User: The target is a predicted transcriptional regulator from Bacteroidota, and the binder is an 81-residue minibinder.

Target: MYSPFLKESKKINHMAVKKGYYNCLDTVRPVRDTLEVINGKWKLPIIISMGIGNERFTDIQDSIDGLTPKVLAKELKDLEQHQLIKRIVIDDYPVKISYKLTPYADTLNPIIFALKDWGINHKKKIFNKE

Starting design: GRSVKELAEVLGRIMRRAGKPFEYLSSNELFYLDLYIIMMRGKLEEAAGDDERDQRVLRRLIRAMELGQKKIAEGMAELAQ

Here is the predicted structure of the unmutated complex.
Amino acid sequence: MYSPFLKESKKINHMAVKKGYYNCLDTVRPVRDTLEVINGKWKLPIIISMGIGNERFTDIQDSIDGLTPKVLAKELKDLEQHQLIKRIVIDDYPVKISYKLTPYADTLNPIIFALKDWGINHKKKIFNKE
Amino acid sequence: GRSVKELAEVLGRIMRRAGKPFEYLSSNELFYLDLYIIMMRGKLEEAAGDDERDQRVLRRLIRAMELGQKKIAEGMAELAQ
Repeated sequence: MYSPFLKESKKINHMAVKKGYYNCLDTVRPVRDTLEVINGKWKLPIIISMGIGNERFTDIQDSIDGLTPKVLAKELKDLEQHQLIKRIVIDDYPVKISYKLTPYADTLNPIIFALKDWGINHKKKIFNKE
Repeated sequence: GRSVKELAEVLGRIMRRAGKPFEYLSSNELFYLDLYIIMMRGKLEEAAGDDERDQRVLRRLIRAMELGQKKIAEGMAELAQ
């Protein structure tokens, strides 16, 4: 049984019983929305590569084993649509294209750190059996 | 996929680009460099497989990567002060 923890106490209680299940979905949906932004095998590696200073298409591609130009172009477009990177045209001879992480991308750092930390500890748990 | 030698060359280029004295790297640069090393170690382990020669090279690379990550951790701890 639920009791409301919000100050609107009265009619929301009827939904709180049903919302026990609904509150689990409310928690999961924002997590799924996050995963849709950073999912797949390429988005995080691309962000990591750009975070260490790779700005040129070919440098990003070379840093990530198995990444084709077609896939990289698609992933960069997706990341740009989520405002995680920006594409900059540098007026030079020849013209240069530079890809940079936006300041908004820094908001992912706590998430990425938690994933890294959990993964390291999980691996220790598996190997400590020996 | 790339061979252990090819992956080691890529890692070497990345480490040289980040070869500024670690006290000159930002927290974000250190954070992403550490993540990159972790990712490359996984790729190197995969590429080495069961080949004895590749495993010897991998063991050497692991020591170098661990020393680099230790310096990264020290740098991040100093920046948090």

How does the binder sit?

Advisor: All structures here are models, and the effects on binding are computed from them rather than measured. The binder's helix 2 supplies most of the interface. Its Tyr32, Leu35 and Tyr36 gather around target Ile48, in a hydrophobic patch that includes Ile47, Ile52 and Ile112. Helix 1 and the preceding loop meet a more polar edge, where binder Arg2 reaches target Asp62 and Asp65.

User: What do V10Y, R17S and D34W do as a first step?

Advisor: Predicted binding is much weaker. Originally, Val10 touches target Asp62, Arg17 hydrogen-bonds to target Asn54, and Asp34 forms a salt bridge with target Lys116. Removing charges while adding bulky rings may disrupt these polar sites, but the variant has no reliable placement, so its contacts are unknown.

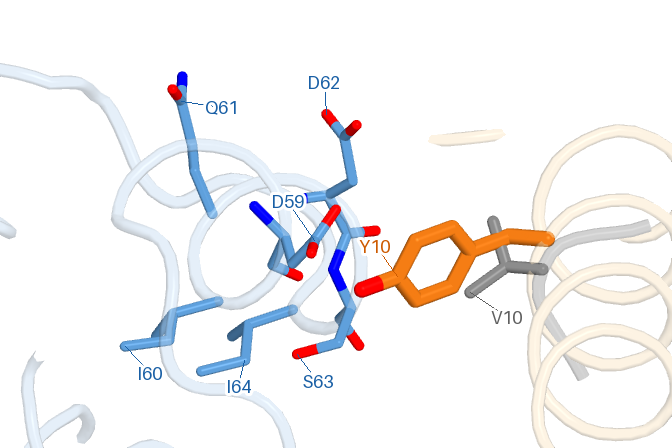
V10Y is laid onto the earlier pose near target Gln61, Asp62 and Ser63, with the old side chain gray, the new one orange and target residues blue. Here and below, any dashes link polar atoms that lie close in one sampled model; the discussion ignores those that don't recur across predictions.

User: What about E29H, L35M and Y36F in helix 2?

Advisor: The calculation strongly disfavors them. Glu29 only grazes the target, while Leu35 and Tyr36 both rest against target Ile48. Phenylalanine lacks the hydroxyl that bonds Tyr36 to the backbone of target Ser63. That may matter, though no dependable pose emerges to show it.

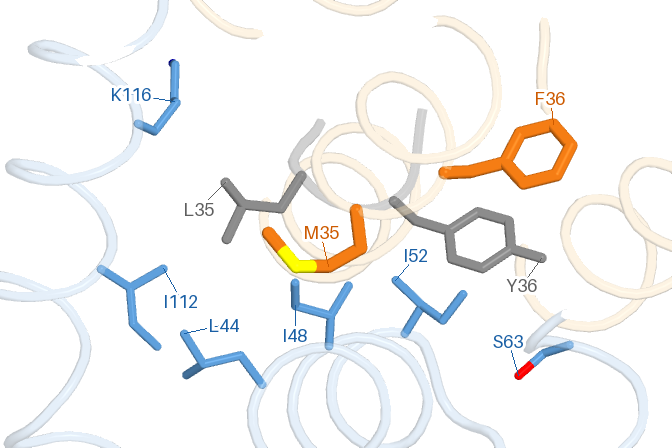
L35M and Y36F are overlaid on the earlier pose beside target Ile48, Ser63 and Ile112.

User: And L7H, Y32S and L35F?

Advisor: This is a far poorer predicted binder, with no settled position. Leu7 normally lies against target Asp65, and Tyr32 spans target Ile47, Ile48, Gly51 and Leu101. Serine is too small to cover that surface, and phenylalanine at binder position 35 may crowd it.

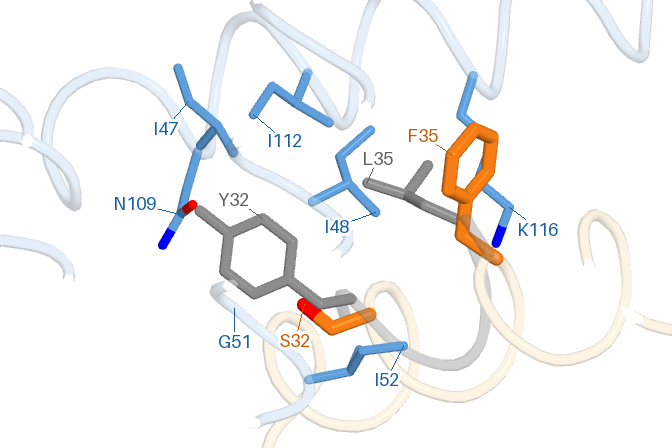
Y32S and L35F appear with target Ile47, Ile48, Asn109 and Ile112.

User: How do R17T and Y32W fare?

Advisor: The modelled interaction gets much weaker, and the new contacts are uncertain. Threonine probably cannot reach target Asn54 as Arg17 does. Tryptophan is aromatic, but it is larger than Tyr32 and lacks the hydroxyl that bonds to target Asn109.

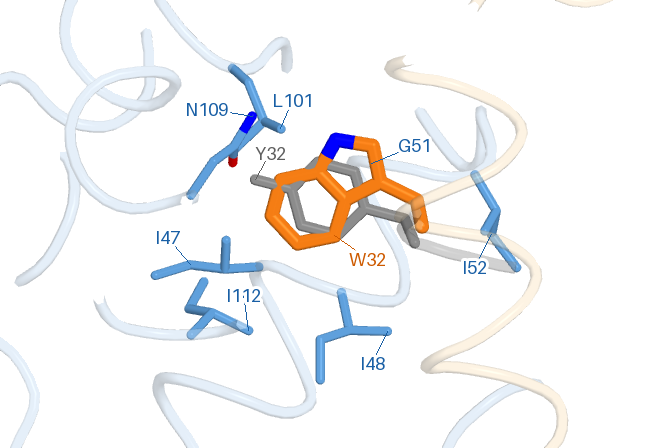
Y32W is shown among target Ile47, Ile48, Leu101 and Asn109.

User: What happens with E29F and Y36W?

Advisor: The pair is predicted to be highly deleterious. Glu29 is peripheral, but Tyr36 nestles among target Ile48, Ile52 and Ser63. Tryptophan may fit poorly there, although the variant cannot be placed well enough to tell.

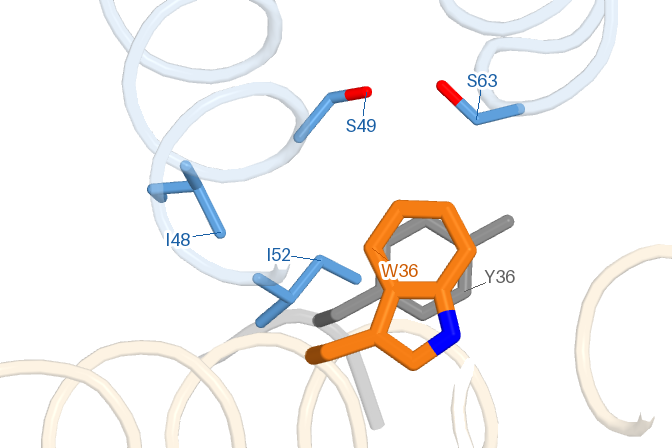
Y36W is drawn with target Ile48, Ile52 and Ser63.

User: And the step with E29V, F31G and E45D?

Advisor: It is heavily disfavored by the calculation and yields no trustworthy pose. Glycine removes the Phe31 ring from target Asn109, Ile112 and Phe113, and tends to loosen helices. Shortening Glu45 may also strain its salt bridge to target Lys123, while Glu29 has little contact to lose.

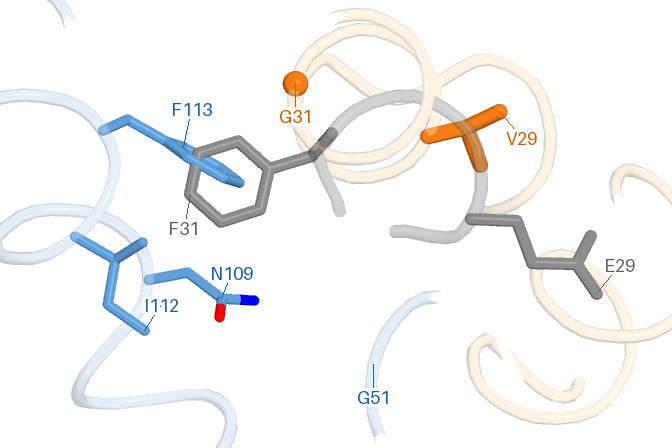
F31G and E29V appear alongside target Gly51, Asn109, Ile112 and Phe113.

User: What do R2K and I38A do?

Advisor: They make predicted binding far weaker, leaving the binder's position unclear. Arg2 bonds to the backbone of target Asp62 and pairs with target Asp65. Lysine keeps the charge but lacks arginine's broad hydrogen-bonding group, and alanine may fall short of target Lys116, which Ile38 touches.

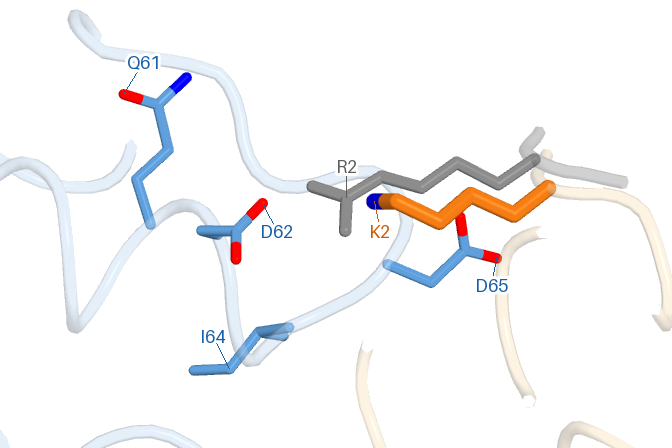
R2K is shown near target Asp62, Ile64 and Asp65.

User: How about R2M with I14Y?

Advisor: The result is a much poorer predicted binder. Methionine cannot reproduce Arg2's salt bridge to target Asp65, and tyrosine may be too bulky where Ile14, in helix 1, meets target Ile52. There is no reliable structure to check either idea against.

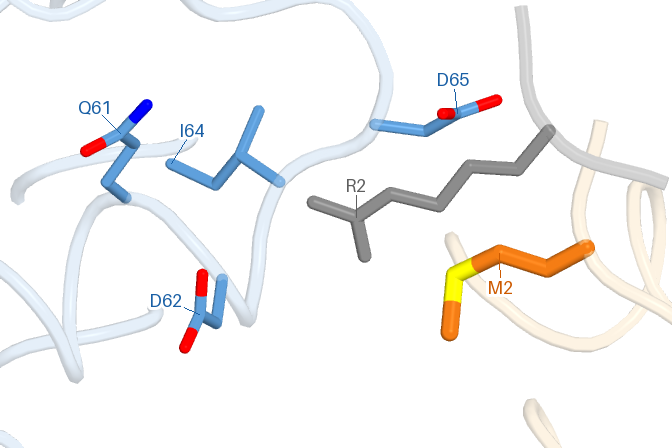
R2M is drawn beside target Asp62 and Asp65.

User: And Y32W with L33V?

Advisor: The calculation again strongly disfavors the variant and finds no clear placement. Valine shortens a side chain that leans on target Ile52. Both variants carrying Y32W fare badly, which casts suspicion on tryptophan without isolating it.

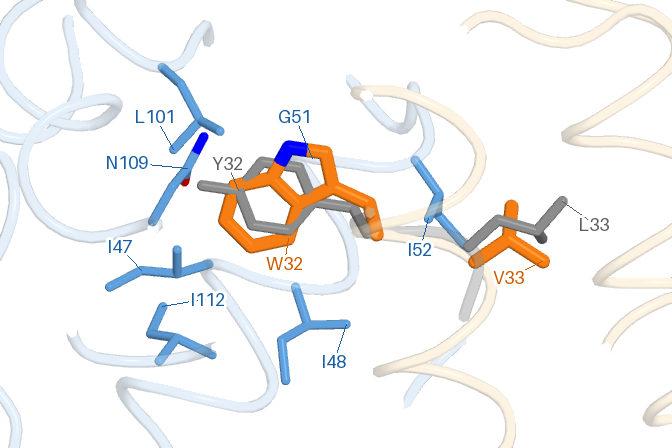
Y32W and L33V appear with target Ile48, Ile52 and Asn109.

User: What comes of R2K with V10E?

Advisor: The modelled interaction becomes far weaker, and the pose is unresolved. Besides altering Arg2, this step puts a negative charge where Val10 touches target Asp62, so repulsion is plausible. The starting sequence remains the best design so far.

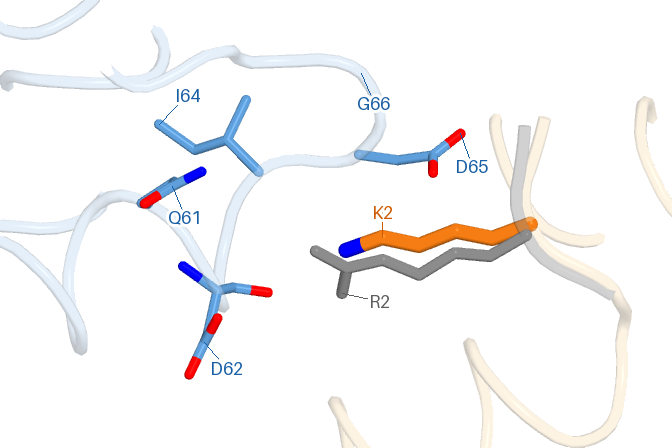
R2K is superimposed on the earlier pose near target Asp62 and Asp65.

User: What about F31M and K43W, both in helix 2?

Advisor: Predicted binding is much stronger, and both replacements are carried forward. Lys43 only brushes target Asp65, whereas Trp43 lies against target Ile64 and Asp65. Met31 keeps the contact with target Phe113 but gives up those with Asn109 and Ile112. Elsewhere, binder Arg2 gains a hydrogen bond to the backbone of target Ile64, and binder Met39 reaches target Ile48. The broad tryptophan ring may extend the interface, but neither replacement is tested alone.

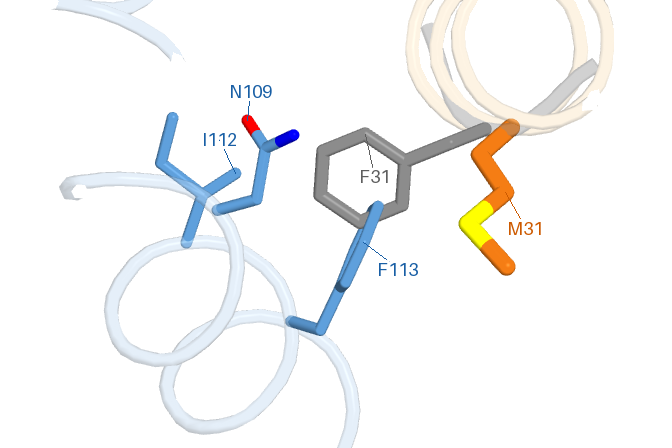
F31M is shown with target Asn109, Ile112 and Phe113.

User: On that design, what do R2N, D34Y and Y36V do?

Advisor: They are predicted to be severely deleterious, with no credible pose. Asp34 now hardly meets target Lys116, so the other changes look more suspect. Asparagine cannot form Arg2's salt bridges to target Asp62 and Asp65, and valine lacks both the ring and the hydroxyl of Tyr36.

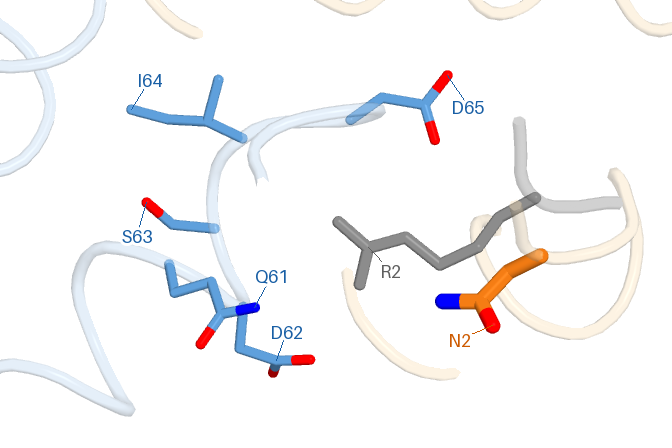
R2N is laid onto the earlier pose by target Asp62, Ile64 and Asp65.

User: And R2M, R17A and Y32T?

Advisor: This step gives a far poorer predicted binder whose contacts cannot be assigned. It removes the arginines that bond to target Asp62, Asp65 and Asn54, along with the ring covering target Ile48. Both the polar edge and the hydrophobic patch probably suffer.

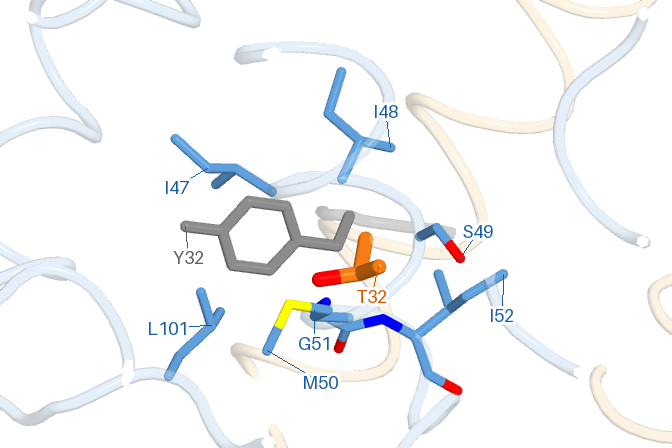
Y32T is overlaid on the earlier pose among target Ile48, Gly51 and Leu101.

User: How do R13K and L35S compare?

Advisor: Together they are predicted to be about neutral, and they are not kept. In helix 1, Arg13 pairs with target Asp62, while Lys13 pairs with target Asp59. Ser35 still touches target Ile48 but loses Leu35's contacts with Ile112 and Lys116. Binder Arg2 trades its salt bridge to target Asp62 for simple contact, and binder Val10 loses touch with that aspartate. Leucine at position 35 therefore seems dispensable, at least in this pairing.

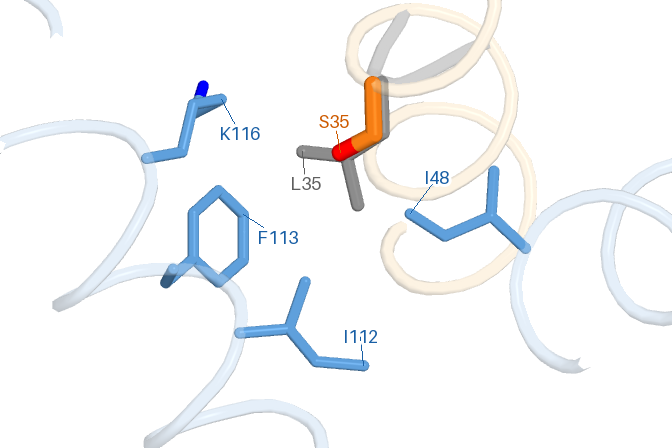
L35S is drawn with target Ile48, Ile112 and Lys116.

User: What about V10R, M39V and E45Q?

Advisor: The modelled interaction is much weaker, and no firm placement emerges. Valine may not span target Pro45 and Ile48 as Met39 does, and glutamine removes the charge that pairs with target Lys123. Any attraction between Arg10 and target Asp62 apparently fails to compensate.

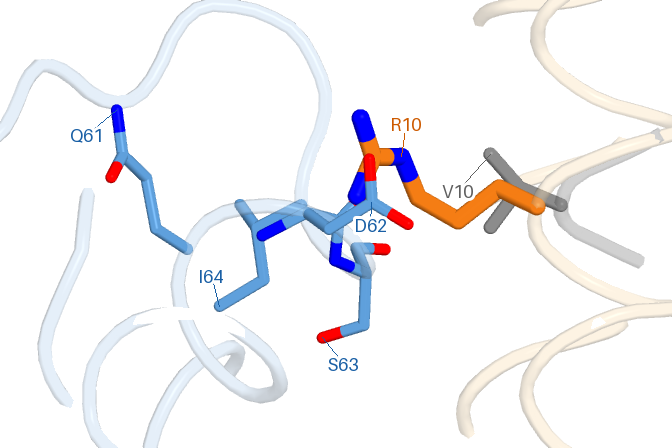
V10R is set on the earlier pose near target Gln61, Asp62 and Ser63.

User: And G12N and P21V in helix 1, with L67K in helix 3?

Advisor: The calculation favors this step, making it the best design so far. None of these positions steadily touches the target before or after, although binder Arg17 gains a hydrogen bond to the backbone of target Ile52. Replacing glycine and proline may steady helix 1, but the contacts do not establish a cause.

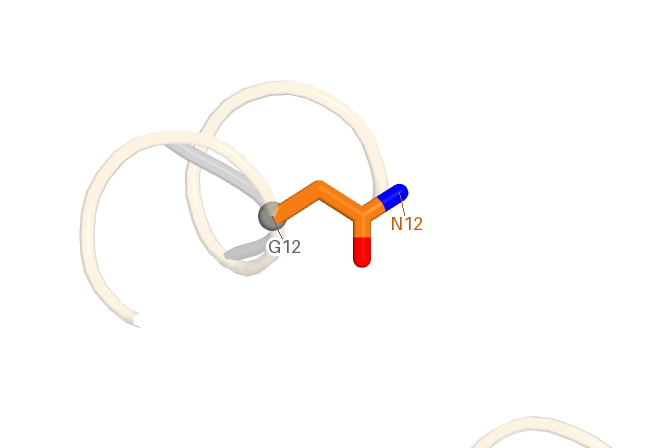
G12N is shown with no target residue close enough to draw.

User: From there, what do R13M, Y32F and L33G do?

Advisor: Predicted binding becomes far weaker, and the pose is uncertain. Methionine cannot keep Arg13's salt bridge to target Asp62, phenylalanine lacks the hydroxyl that bonds to target Asn109, and glycine has no side chain to set against target Ile52. Any of these losses could contribute.

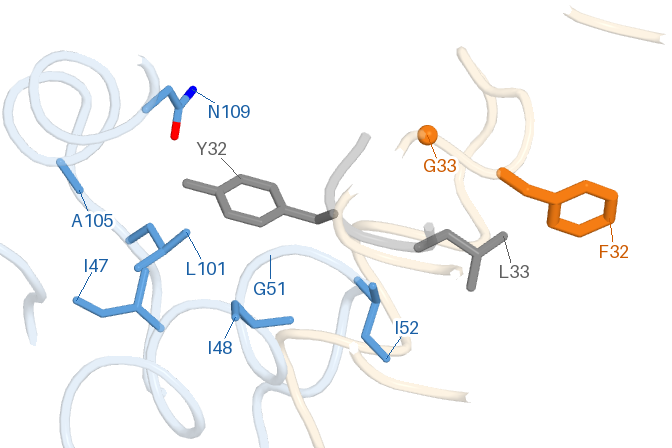
Y32F and L33G are superimposed on the earlier pose beside target Ile48, Ile52 and Asn109.

User: What happens with R2K, I14K and M40L?

Advisor: They are strongly disfavored by the calculation. Lys2 keeps the backbone-mediated bonds with target Asp62 and Asp65, but loses Arg2's salt bridges and its bond to target Ile64. Lys14 bonds to target Asn54 instead of covering Ile52, and binder Arg17 loses its bonds to both, suggesting that the lysine displaces it. Binder position 40 makes no steady contact either way.

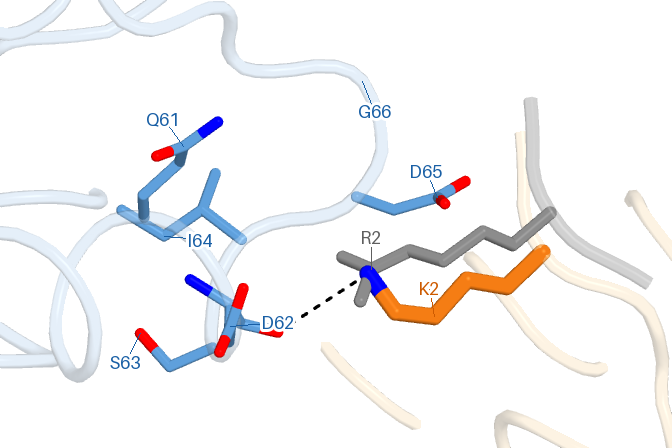
R2K appears with target Asp62, Ile64 and Asp65.

User: Which design is best overall, and what does this target want?

Advisor: The best carries G12N, P21V, F31M, K43W and L67K. It is a far better predicted binder than the start, with a confidently modelled interface.

Final design: GRSVKELAEVLNRIMRRAGKVFEYLSSNELMYLDLYIIMMRGWLEEAAGDDERDQRVLRRLIRAMEKGQKKIAEGMAELAQ

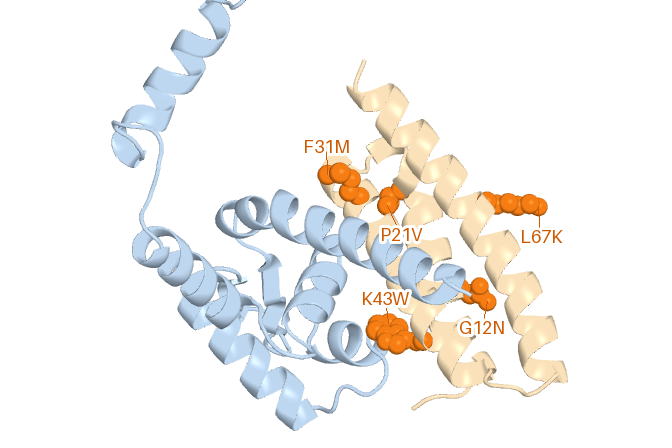
The whole final complex shows the target in pale blue and the binder in pale orange, with side chains that differ from the start as orange spheres.

The predictions favor a helix that covers the target's hydrophobic patch around Ile48 and Ile52. Binder Tyr32 and Tyr36 suit it, with rings for packing and hydroxyls for target Asn109 and the Ser63 backbone. Nonpolar binder residues Ile14, Met31, Leu33, Ile38 and Met39 surround them, while position 35 can accept serine, at least alongside R13K.

At the polar edge, the predictions favor binder Arg2 against target Asp62 and Asp65, a positive charge at binder position 13, and binder Arg17 reaching target Ile52 and Asn54. The favored combinations also place binder Trp43 over target Ile64 and Asp65, and replace Gly12 and Pro21 in helix 1.

The calculations argue against replacing Arg2, Arg17 or either interface tyrosine, even conservatively, and against putting glycine on the contact face of helix 2. Because every step combines replacements, these preferences are inferred from groups of changes.